# Changing a minibinder against AP complex subunit sigma

The starting design is an 82-residue minibinder that lays its third helix against a helical surface of its target, AP complex subunit sigma. None of these binders has been made or assayed, so all structures and binding effects are predictions.

Target: MIKFLLVVNKQGQTRVSKYYCNEFLKEKRPLFEAEIVRKCFSRAQHQCSFIEYHNFKVVYRRYASLFFLIGIDDQENELGIFEFIHNFVQVLDKYLQEKFQKSVSELDIMFNLEVVHMILGEMICNGYIIETNQSRILAPILAVDKLN

Starting design: SSSSSGRKLSKEEVERLAAFASRQLDRIAERYGLSEEQVEKIMKALVKVLREFRLSDEIGNLESLAARILRHLLFKELGVRV

A model of the two together, with the target as the first chain:
């Protein structure tokens, strides 16, 4: 299962944080996220996309100034998660191209957090990937977006 | 600009999906303590979305679509995560 998803900037500041299991106490999350980001950033200089951390694995990908980090258990496929991150970025890009004719940036994430969570809600249910078709993901979101 | 791809739902399809969504919303309202005013707001928004919706071959099940629209409206309008 997917345990958590983080989106962070190049300074390590968390822009999106979503947890799918109860083992991550809310009050301990800021310190936990800082430690995970520090470990991923040190390995990014060596072009490593997979790390082990305590009792789970972290898959990460960099897209321009953004880093996408997904924590998984041993039942999940790392390469499948690597491809999922790419698909998630493409869905974000497709939404932003539809609305603003631009590619996703850090500021777009910050100003569109509601939509980011709606997209994640279509793609992941209880830590499992349930939808990967980009048009199916976006159709209800764009429809709701058209309300005045 | 408006998209011209896909077809609109018929009046019968909108009414059927609204009835389906209303039954789902009644269960959600009981569980989350939504007021009658909140329920009416969500249902009005849902019907408006359904009337303007353009189907494509990729959408799949219409009842699933209505439930997903309902979930997004609950989150966007009321901050309720279902």
């Amino acid at each position: 299962m997917i345990k958590f998803l983080l989106v962070v900037n190049k300074q390590g500041q968390t822009r999106v944080s979503k947890y799918y299991c109860n083992e991550f106490l809310k009050e301990k999350r800021p310190l936990f996220e800082a430690e995970i980001v520090r470990k991923c950033f040190s390995r990014a200089q060596h072009q490593c996309s997979f790390i082990e951390y305590h009792n789970f694995k972290v898959v990460y990908r960099r897209y321009a100034s953004l880093f996408f980090l997904i924590g998984i258990d041993d039942q999940e496929n790392e390469l499948g998660i690597f491809e999922f991150i790419h698909n998630f970025v493409q869905v974000l890009d497709k939404y932003l191209q539809e609305k603003f004719q631009k590619s996703v940036s850090e500021l777009d994430i910050m100003f569109n957090l509601e939509v980011v969570h709606m997209i994640l809600g279509e793609m992941i249910c209880n830590g499992y990937i349930i939808e990967t078709n980009q048009s199916r993901i976006l159709a209800p979101i764009l429809a709701v977006d058209k309300l005045n | 600009s408006s998209s011209s791809s896909g077809r609109k739902l018929s009046k019968e399809e909108v009414e059927r999906l609204a009835a389906f969504a209303s039954r789902q919303l009644d269960r959600i309202a009981e569980r989350y303590g939504l007021s009658e005013e909140q329920v009416e707001k969500i249902m009005k928004a849902l019907v408006k979305v359904l009337r303007e919706f353009r189907l494509s071959d990729e959408i799949g099940n219409l009842e699933s679509l209505a439930a997903r629209i309902l979930r997004h409206l609950l989150f966007k309008e009321l901050g309720v995560r279902v």

Binder Arg68, Arg71 and His72 gather around the target's acidic Glu122, between its nonpolar Met118 and Pro140. The binder's second helix and the following loop cover target Ala139, Ala143 and Leu147. Each mutant changes binder residues and is compared with the parent sequence, meaning the best design so far.

## Phe53Tyr and Ile59Val

In the binder's loop, Phe53 rests on target Ala139 and Ala143, while Ile59 grazes target Arg136 and Ala139. What do Phe53Tyr and Ile59Val do?

Computed binding goes down. The tyrosine keeps both alanines, but the valine has no lasting contact, and binder Arg68 and Ile69 leave target Pro140. A hydroxyl may suit this nonpolar patch poorly, though neither change is isolated.

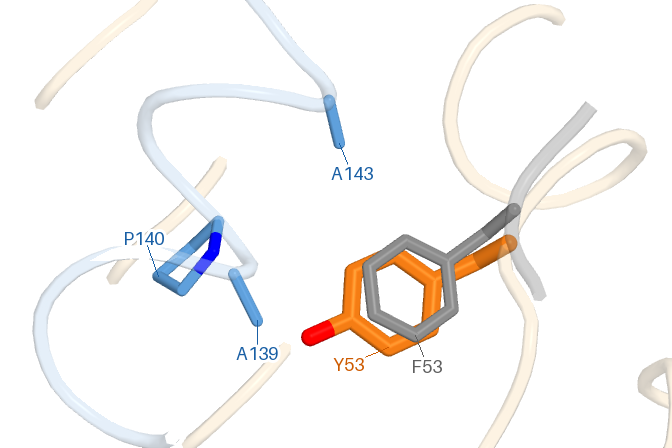
Phe53Tyr, old side chain gray and new orange, with target Ala139, Pro140 and Ala143 in blue. Dashes in these pictures mark polar contacts in a single prediction; a bond that most other predictions lack is treated as absent in the text.

## Ile69Leu

Binder Ile69, in helix 3, lies against target Pro140. Does moving its branch point with Ile69Leu matter?

The mutant underperforms in silico. Leucine still meets Pro140, while binder Lys76 shifts from target Glu114 to Val144. These contacts do not clearly explain the loss.

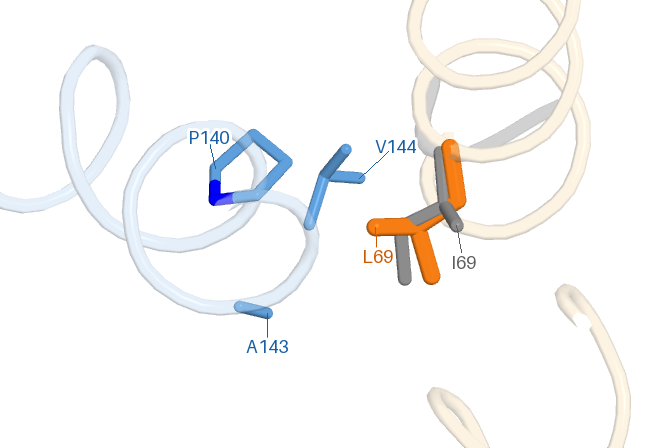
Ile69Leu with target Pro140, Ala143 and Val144.

## Ser2Leu

Ser2, in the binder's N-terminal tail, has no stable hold on the target. What comes of Ser2Leu?

Computed binding is about level, and the parent sequence stays. The leucine finds no lasting partner either.

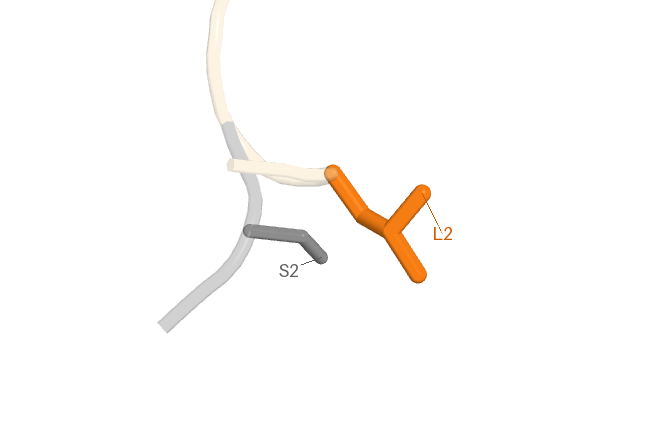
Ser2Leu, with no target residue near enough to draw.

## Arg68Leu, His72Phe and Lys76Tyr

On helix 3, Arg68 and His72 bond to target Glu122, and Lys76 pairs with target Asp145. How do Arg68Leu, His72Phe and Lys76Tyr fare?

The mutant is far less likely to bind, by the model, and cannot be placed reliably. Removing two salt bridges and the histidine's hydrogen bond together probably leaves the target's acidic groups without partners.

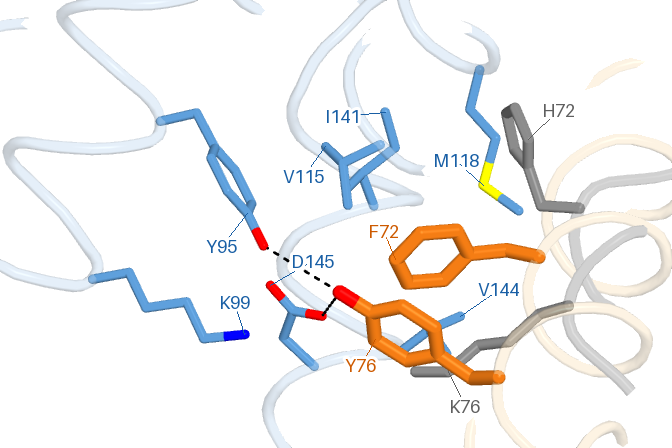
His72Phe and Lys76Tyr with target residues including Met118, Ile141 and Asp145.

## Phe53Tyr, Glu58Tyr and Ile59Glu

Binder Phe53 covers target Ala139 and Ala143, Glu58 hydrogen-bonds to target Ser135, and Ile59 skims the surface. What if this loop takes Phe53Tyr, Glu58Tyr and Ile59Glu?

The result is inferior by the score. Tyr53 keeps the alanines, Tyr58 trades the hydrogen bond for contact with target Arg136, and Glu59 holds nothing. Both mutants containing Phe53Tyr lose ground, which casts suspicion on it without proving the case.

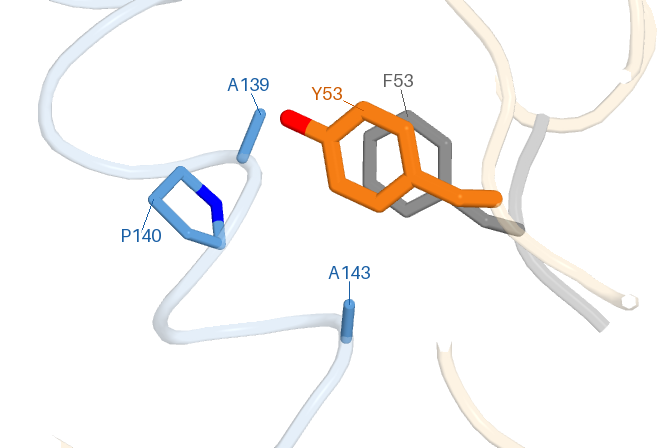
Phe53Tyr beside target Ala139, Pro140 and Ala143.

## Val49Ile and Ile59Glu

Val49, in binder helix 2, touches target Ala143 and Leu147, while Ile59 sits at the rim. What follows from Val49Ile and Ile59Glu?

The mutant performs about equally in silico and is not kept. The larger isoleucine also reaches target Val144, and the glutamate remains marginal. Extra contact need not bring a gain.

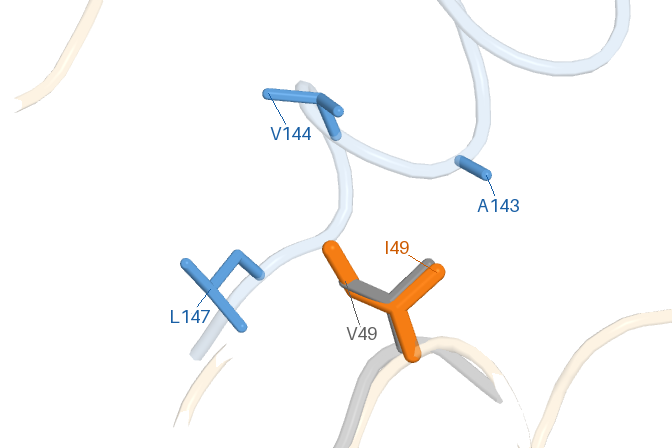
Val49Ile with target Ala143, Val144 and Leu147.

## Phe20Tyr

Phe20, in binder helix 1, has no regular target partner. Does Phe20Tyr make a difference?

Computed binding hardly moves, and the change is dropped. The tyrosine also stays off the target, which likely explains the tie.

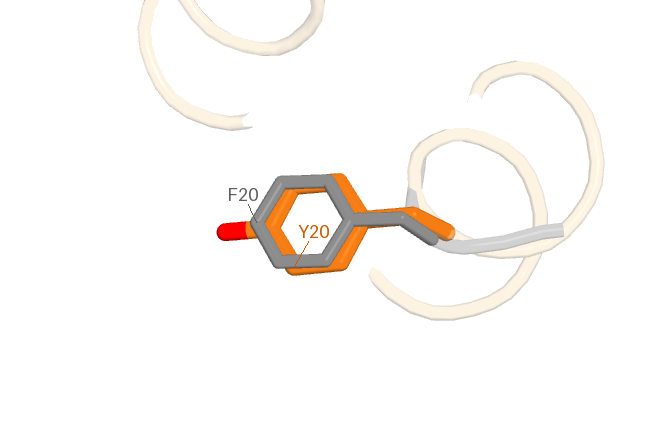
Phe20Tyr, with no target residue within drawing range.

## Leu65Phe, Ile69Leu and His72Trp

Along helix 3, Leu65 brushes target Pro140, Ile69 rests on it, and His72 lies among target Met118, Glu122, Pro140 and Ile141. What happens with Leu65Phe, Ile69Leu and His72Trp?

Computed binding goes up, and this becomes the parent sequence. Phe65 covers target Ala139 and Pro140, and Leu69 stays on that proline. Trp72 retains the hydrogen bond to target Glu122 and reaches target Ile119, while binder Arg71 settles against target Met118 and Gly121.

Larger rings plausibly fill the surface better, and tryptophan does so while still offering an NH donor. No single change can claim the gain, although Ile69Leu alone was unfavorable.

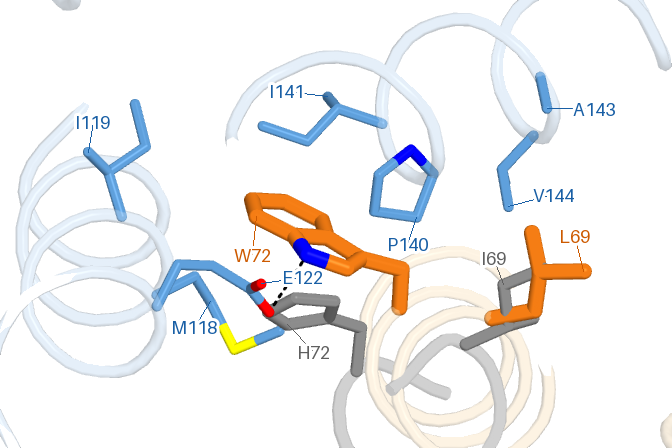
His72Trp and Ile69Leu with target residues including Met118, Ile119, Glu122 and Pro140.

## Arg71Lys

Binder Arg71 now forms a salt bridge with target Glu122 and a hydrogen bond to the backbone of target Met118. What is the effect of Arg71Lys?

The mutant is inferior by the score. Lysine loses both bonds and only grazes Met118. Charge alone seems insufficient without arginine's reach and multiple donors.

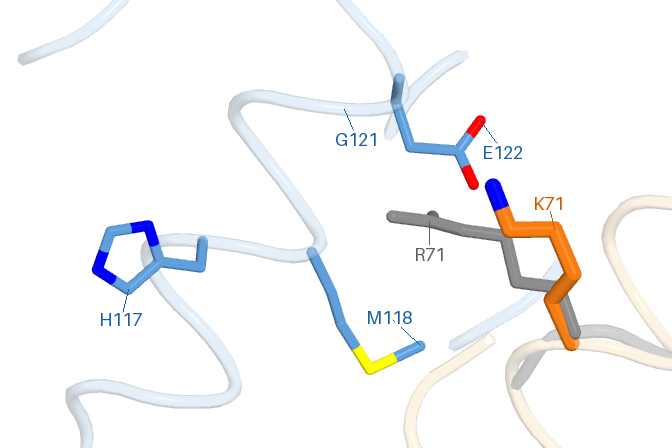
Arg71Lys with target His117, Met118, Gly121 and Glu122.

## Arg71His and Arg81Ile

Binder Arg71 pairs with target Glu122, while Arg81, near the C-terminus, pairs with target Glu114 and touches target His117 and Met118. Where do Arg71His and Arg81Ile lead?

Computed binding falls sharply, leaving no trustworthy arrangement. Losing both salt bridges is a plausible cause, but the effects cannot be separated.

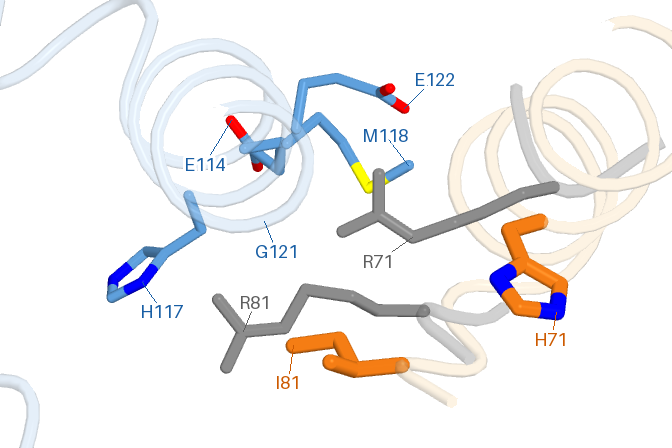
Arg71His and Arg81Ile with target residues including Glu114, Met118 and Glu122.

## Lys48Met, Ile59Val and Phe75Leu

Binder Lys48 leans on target Leu147, Ile59 is peripheral, and Phe75 in helix 3 covers target Glu114, Val115 and Met118. How do Lys48Met, Ile59Val and Phe75Leu perform?

They underperform badly in silico, and the binder's position becomes uncertain. Loss of the broad aromatic face may matter, though the other changes could contribute.

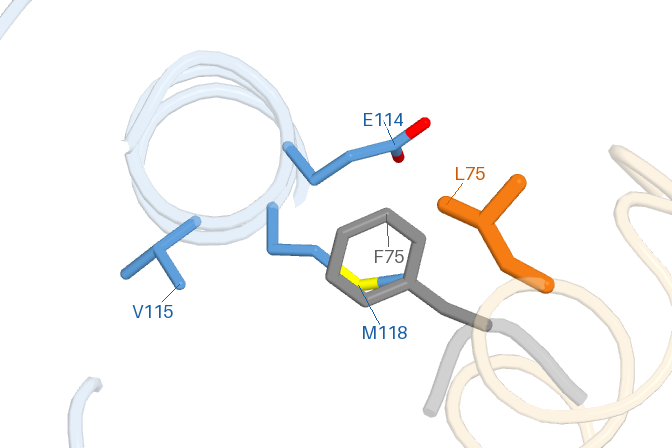
Phe75Leu with target Glu114, Val115 and Met118.

## Arg68His

Binder Arg68 links target Glu122 to the backbone of target Arg136 and Ile137. What does Arg68His do?

By the model, binding becomes much less likely, with no dependable placement. Histidine is shorter and mostly neutral, so it probably cannot span these sites or replace the salt bridge.

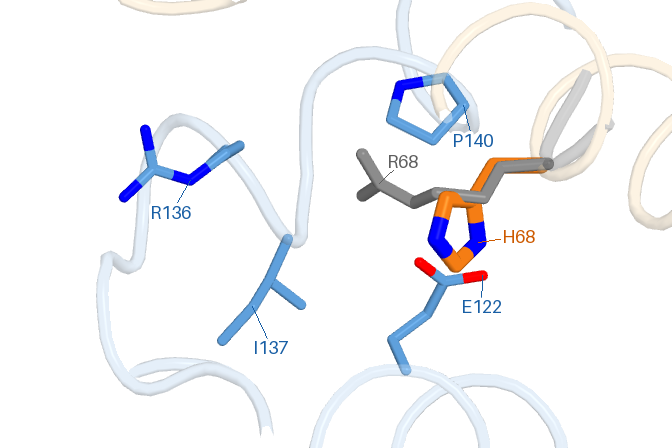
Arg68His, laid onto the earlier design's pose, with target Glu122, Arg136, Ile137 and Pro140.

## Phe75Ser

The ring of binder Phe75 lies over target Glu114, Val115 and Met118. How does Phe75Ser compare?

It is far inferior by the score, and no convincing complex emerges. Small, polar serine presumably leaves this patch uncovered.

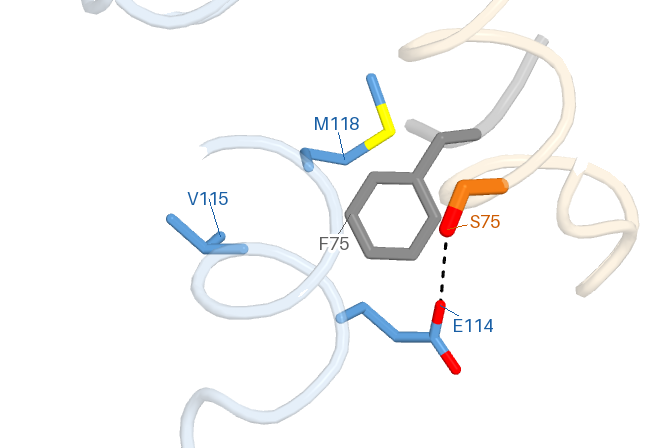
Phe75Ser with target Glu114, Val115 and Met118.

## Glu58Arg, Leu73Phe and Lys76Ser

Binder Glu58 touches target Ser135, and Leu73 and Lys76 meet target Val144, the lysine also pairing with target Asp145. What about Glu58Arg, Leu73Phe and Lys76Ser?

Computed binding drops steeply, and the new contacts are unresolved. Repulsion near target Arg136, crowding by the ring and the lost salt bridge are all possible causes.

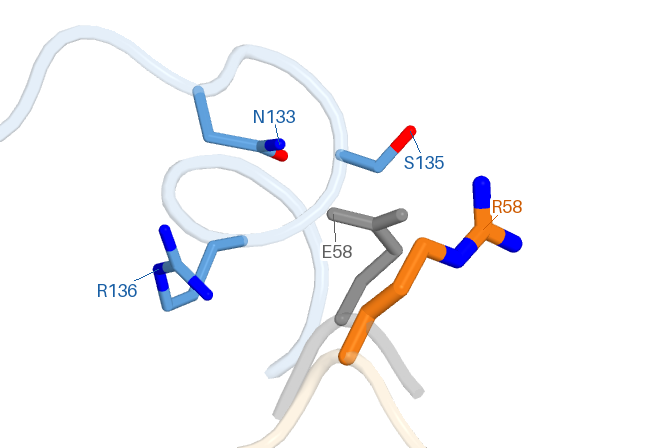
Glu58Arg, laid onto the earlier design's pose, with target Asn133, Ser135 and Arg136.

## Glu12Ala, Phe65Leu and Trp72Asn

Glu12, in binder helix 1, is off the interface, whereas Phe65 and Trp72 both meet target Pro140. What results from Glu12Ala, Phe65Leu and Trp72Asn?

The mutant underperforms by a wide margin in silico and has no reliable fit. Removing two interface rings seems a likelier cause than the helix 1 change.

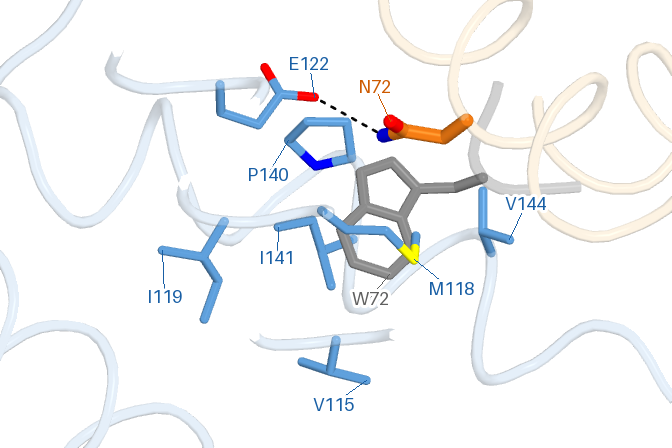
Trp72Asn with target residues including Met118, Glu122 and Pro140.

## Ala45Val, Arg68His and Arg81Leu

Ala45, in binder helix 2, just reaches target Leu147, while Arg68 and Arg81 pair with target Glu122 and Glu114, respectively. How do Ala45Val, Arg68His and Arg81Leu turn out?

Computed binding goes far down, with no credible placement. Arg68His caused a large drop alone and may suffice to explain this one.

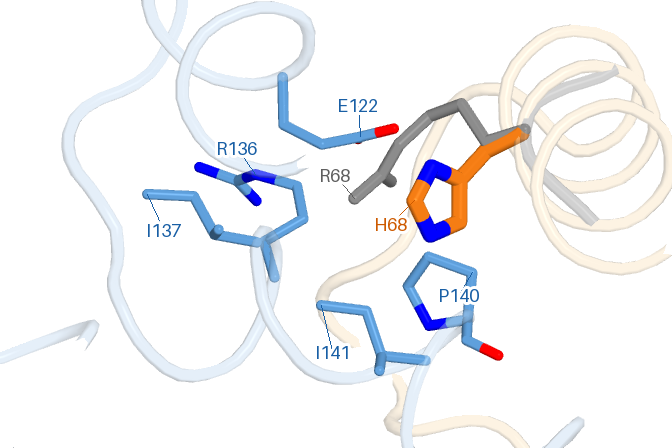
Arg68His, overlaid on the earlier design's pose, with target residues including Glu122, Arg136 and Pro140.

## Arg81Asp

Binder Arg81 bridges to target Glu114 and lies against target His117 and Met118. What does reversing its charge with Arg81Asp bring?

The mutant outperforms in silico and becomes the parent sequence. Aspartate gives up the salt bridge and hydrogen-bonds to His117. Binder Arg71 moves its hydrogen bond to the backbone of target Gly121, Trp72 gains contact with that glycine, and Lys76 reaches target Met118. A short acceptor may suit this edge and let helix 3 settle differently.

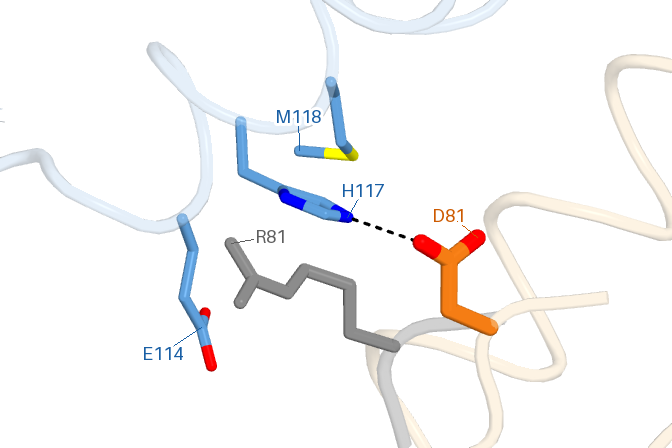
Arg81Asp with target Glu114, His117 and Met118.

## Ser2Leu and Ser56Pro

Neither Ser2 in the binder's tail nor Ser56 in its loop holds the target steadily. What do Ser2Leu and Ser56Pro do together?

The mutant is more likely to bind, by the model, and both changes carry forward. Pro56 rests on target Ser135 and Ala139, and Leu2 on target Leu142. The tail hydrogen-bonds to target Glu98 and Lys146, although binder Lys76 loses its bridge to target Asp145.

Ser2Leu alone made little difference in the starting design. Proline may stiffen the loop and help the tail dock, but it is never tried alone, and the intervening changes could also matter.

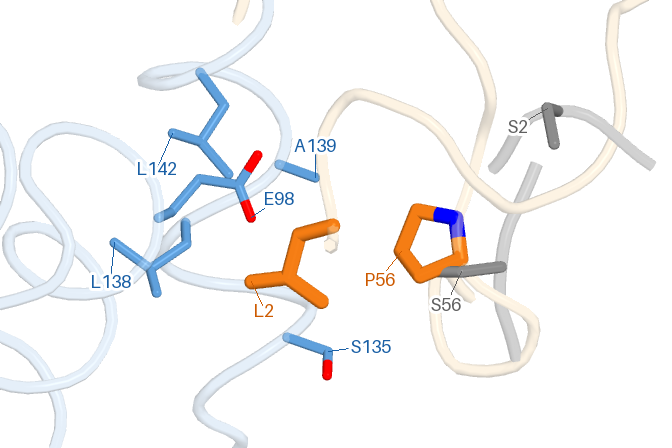
Ser2Leu and Ser56Pro, with the old binder laid onto the new pose, near target residues including Glu98, Ser135, Ala139 and Leu142.

## Ser3Leu

Binder Ser3 hydrogen-bonds to target Glu98 and Lys146 through its backbone, and to Glu98 through its hydroxyl. How does Ser3Leu fare?

Computed binding goes down. Leucine touches target Leu142 and Lys146 but loses those bonds, suggesting that polar anchoring matters more here than bulk.

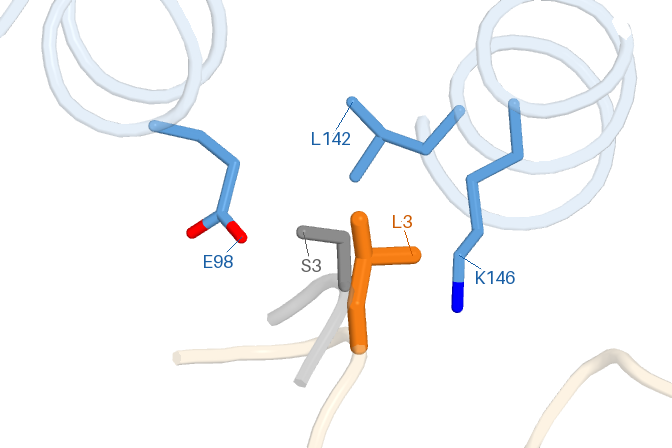
Ser3Leu with target Glu98, Leu142 and Lys146.

## What does this target want from a binder?

The best design carries Ser2Leu, Ser56Pro, Leu65Phe, Ile69Leu, His72Trp and Arg81Asp. It is far superior to the start by the score, with a confidently predicted interface.

Final design: SLSSSGRKLSKEEVERLAAFASRQLDRIAERYGLSEEQVEKIMKALVKVLREFRLPDEIGNLESFAARLLRWLLFKELGVDV

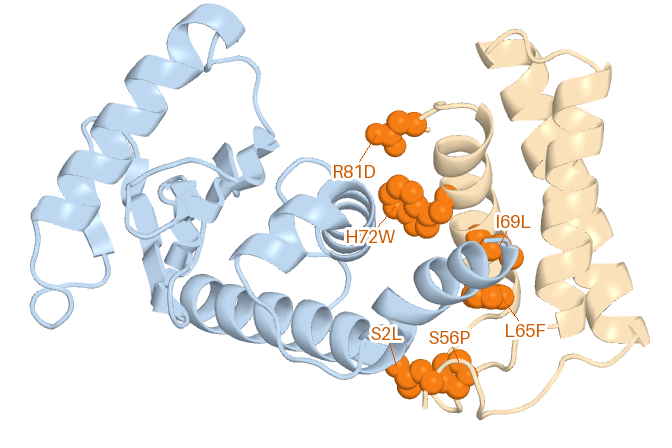
The final complex, target pale blue and binder pale orange, with side chains that differ from the start as orange spheres.

The predictions favor a helix combining arginines with aromatic rings. Binder positions 68 and 71 prefer arginine, within reach of target Glu122 and nearby backbone. Binder Phe75 covers target Met118, while Phe65 and Trp72, introduced together, meet target Pro140. Nonpolar side chains at binder positions 49, 53 and 73 cover target Ala143, Val144 and Leu147.

At the edges, the predictions favor binder Asp81 beside target His117, Leu2 together with Pro56, and Ser3 bonding to target Glu98. They disfavor shortening either central arginine, shrinking the interface rings, or exchanging the polar anchors for hydrophobic bulk.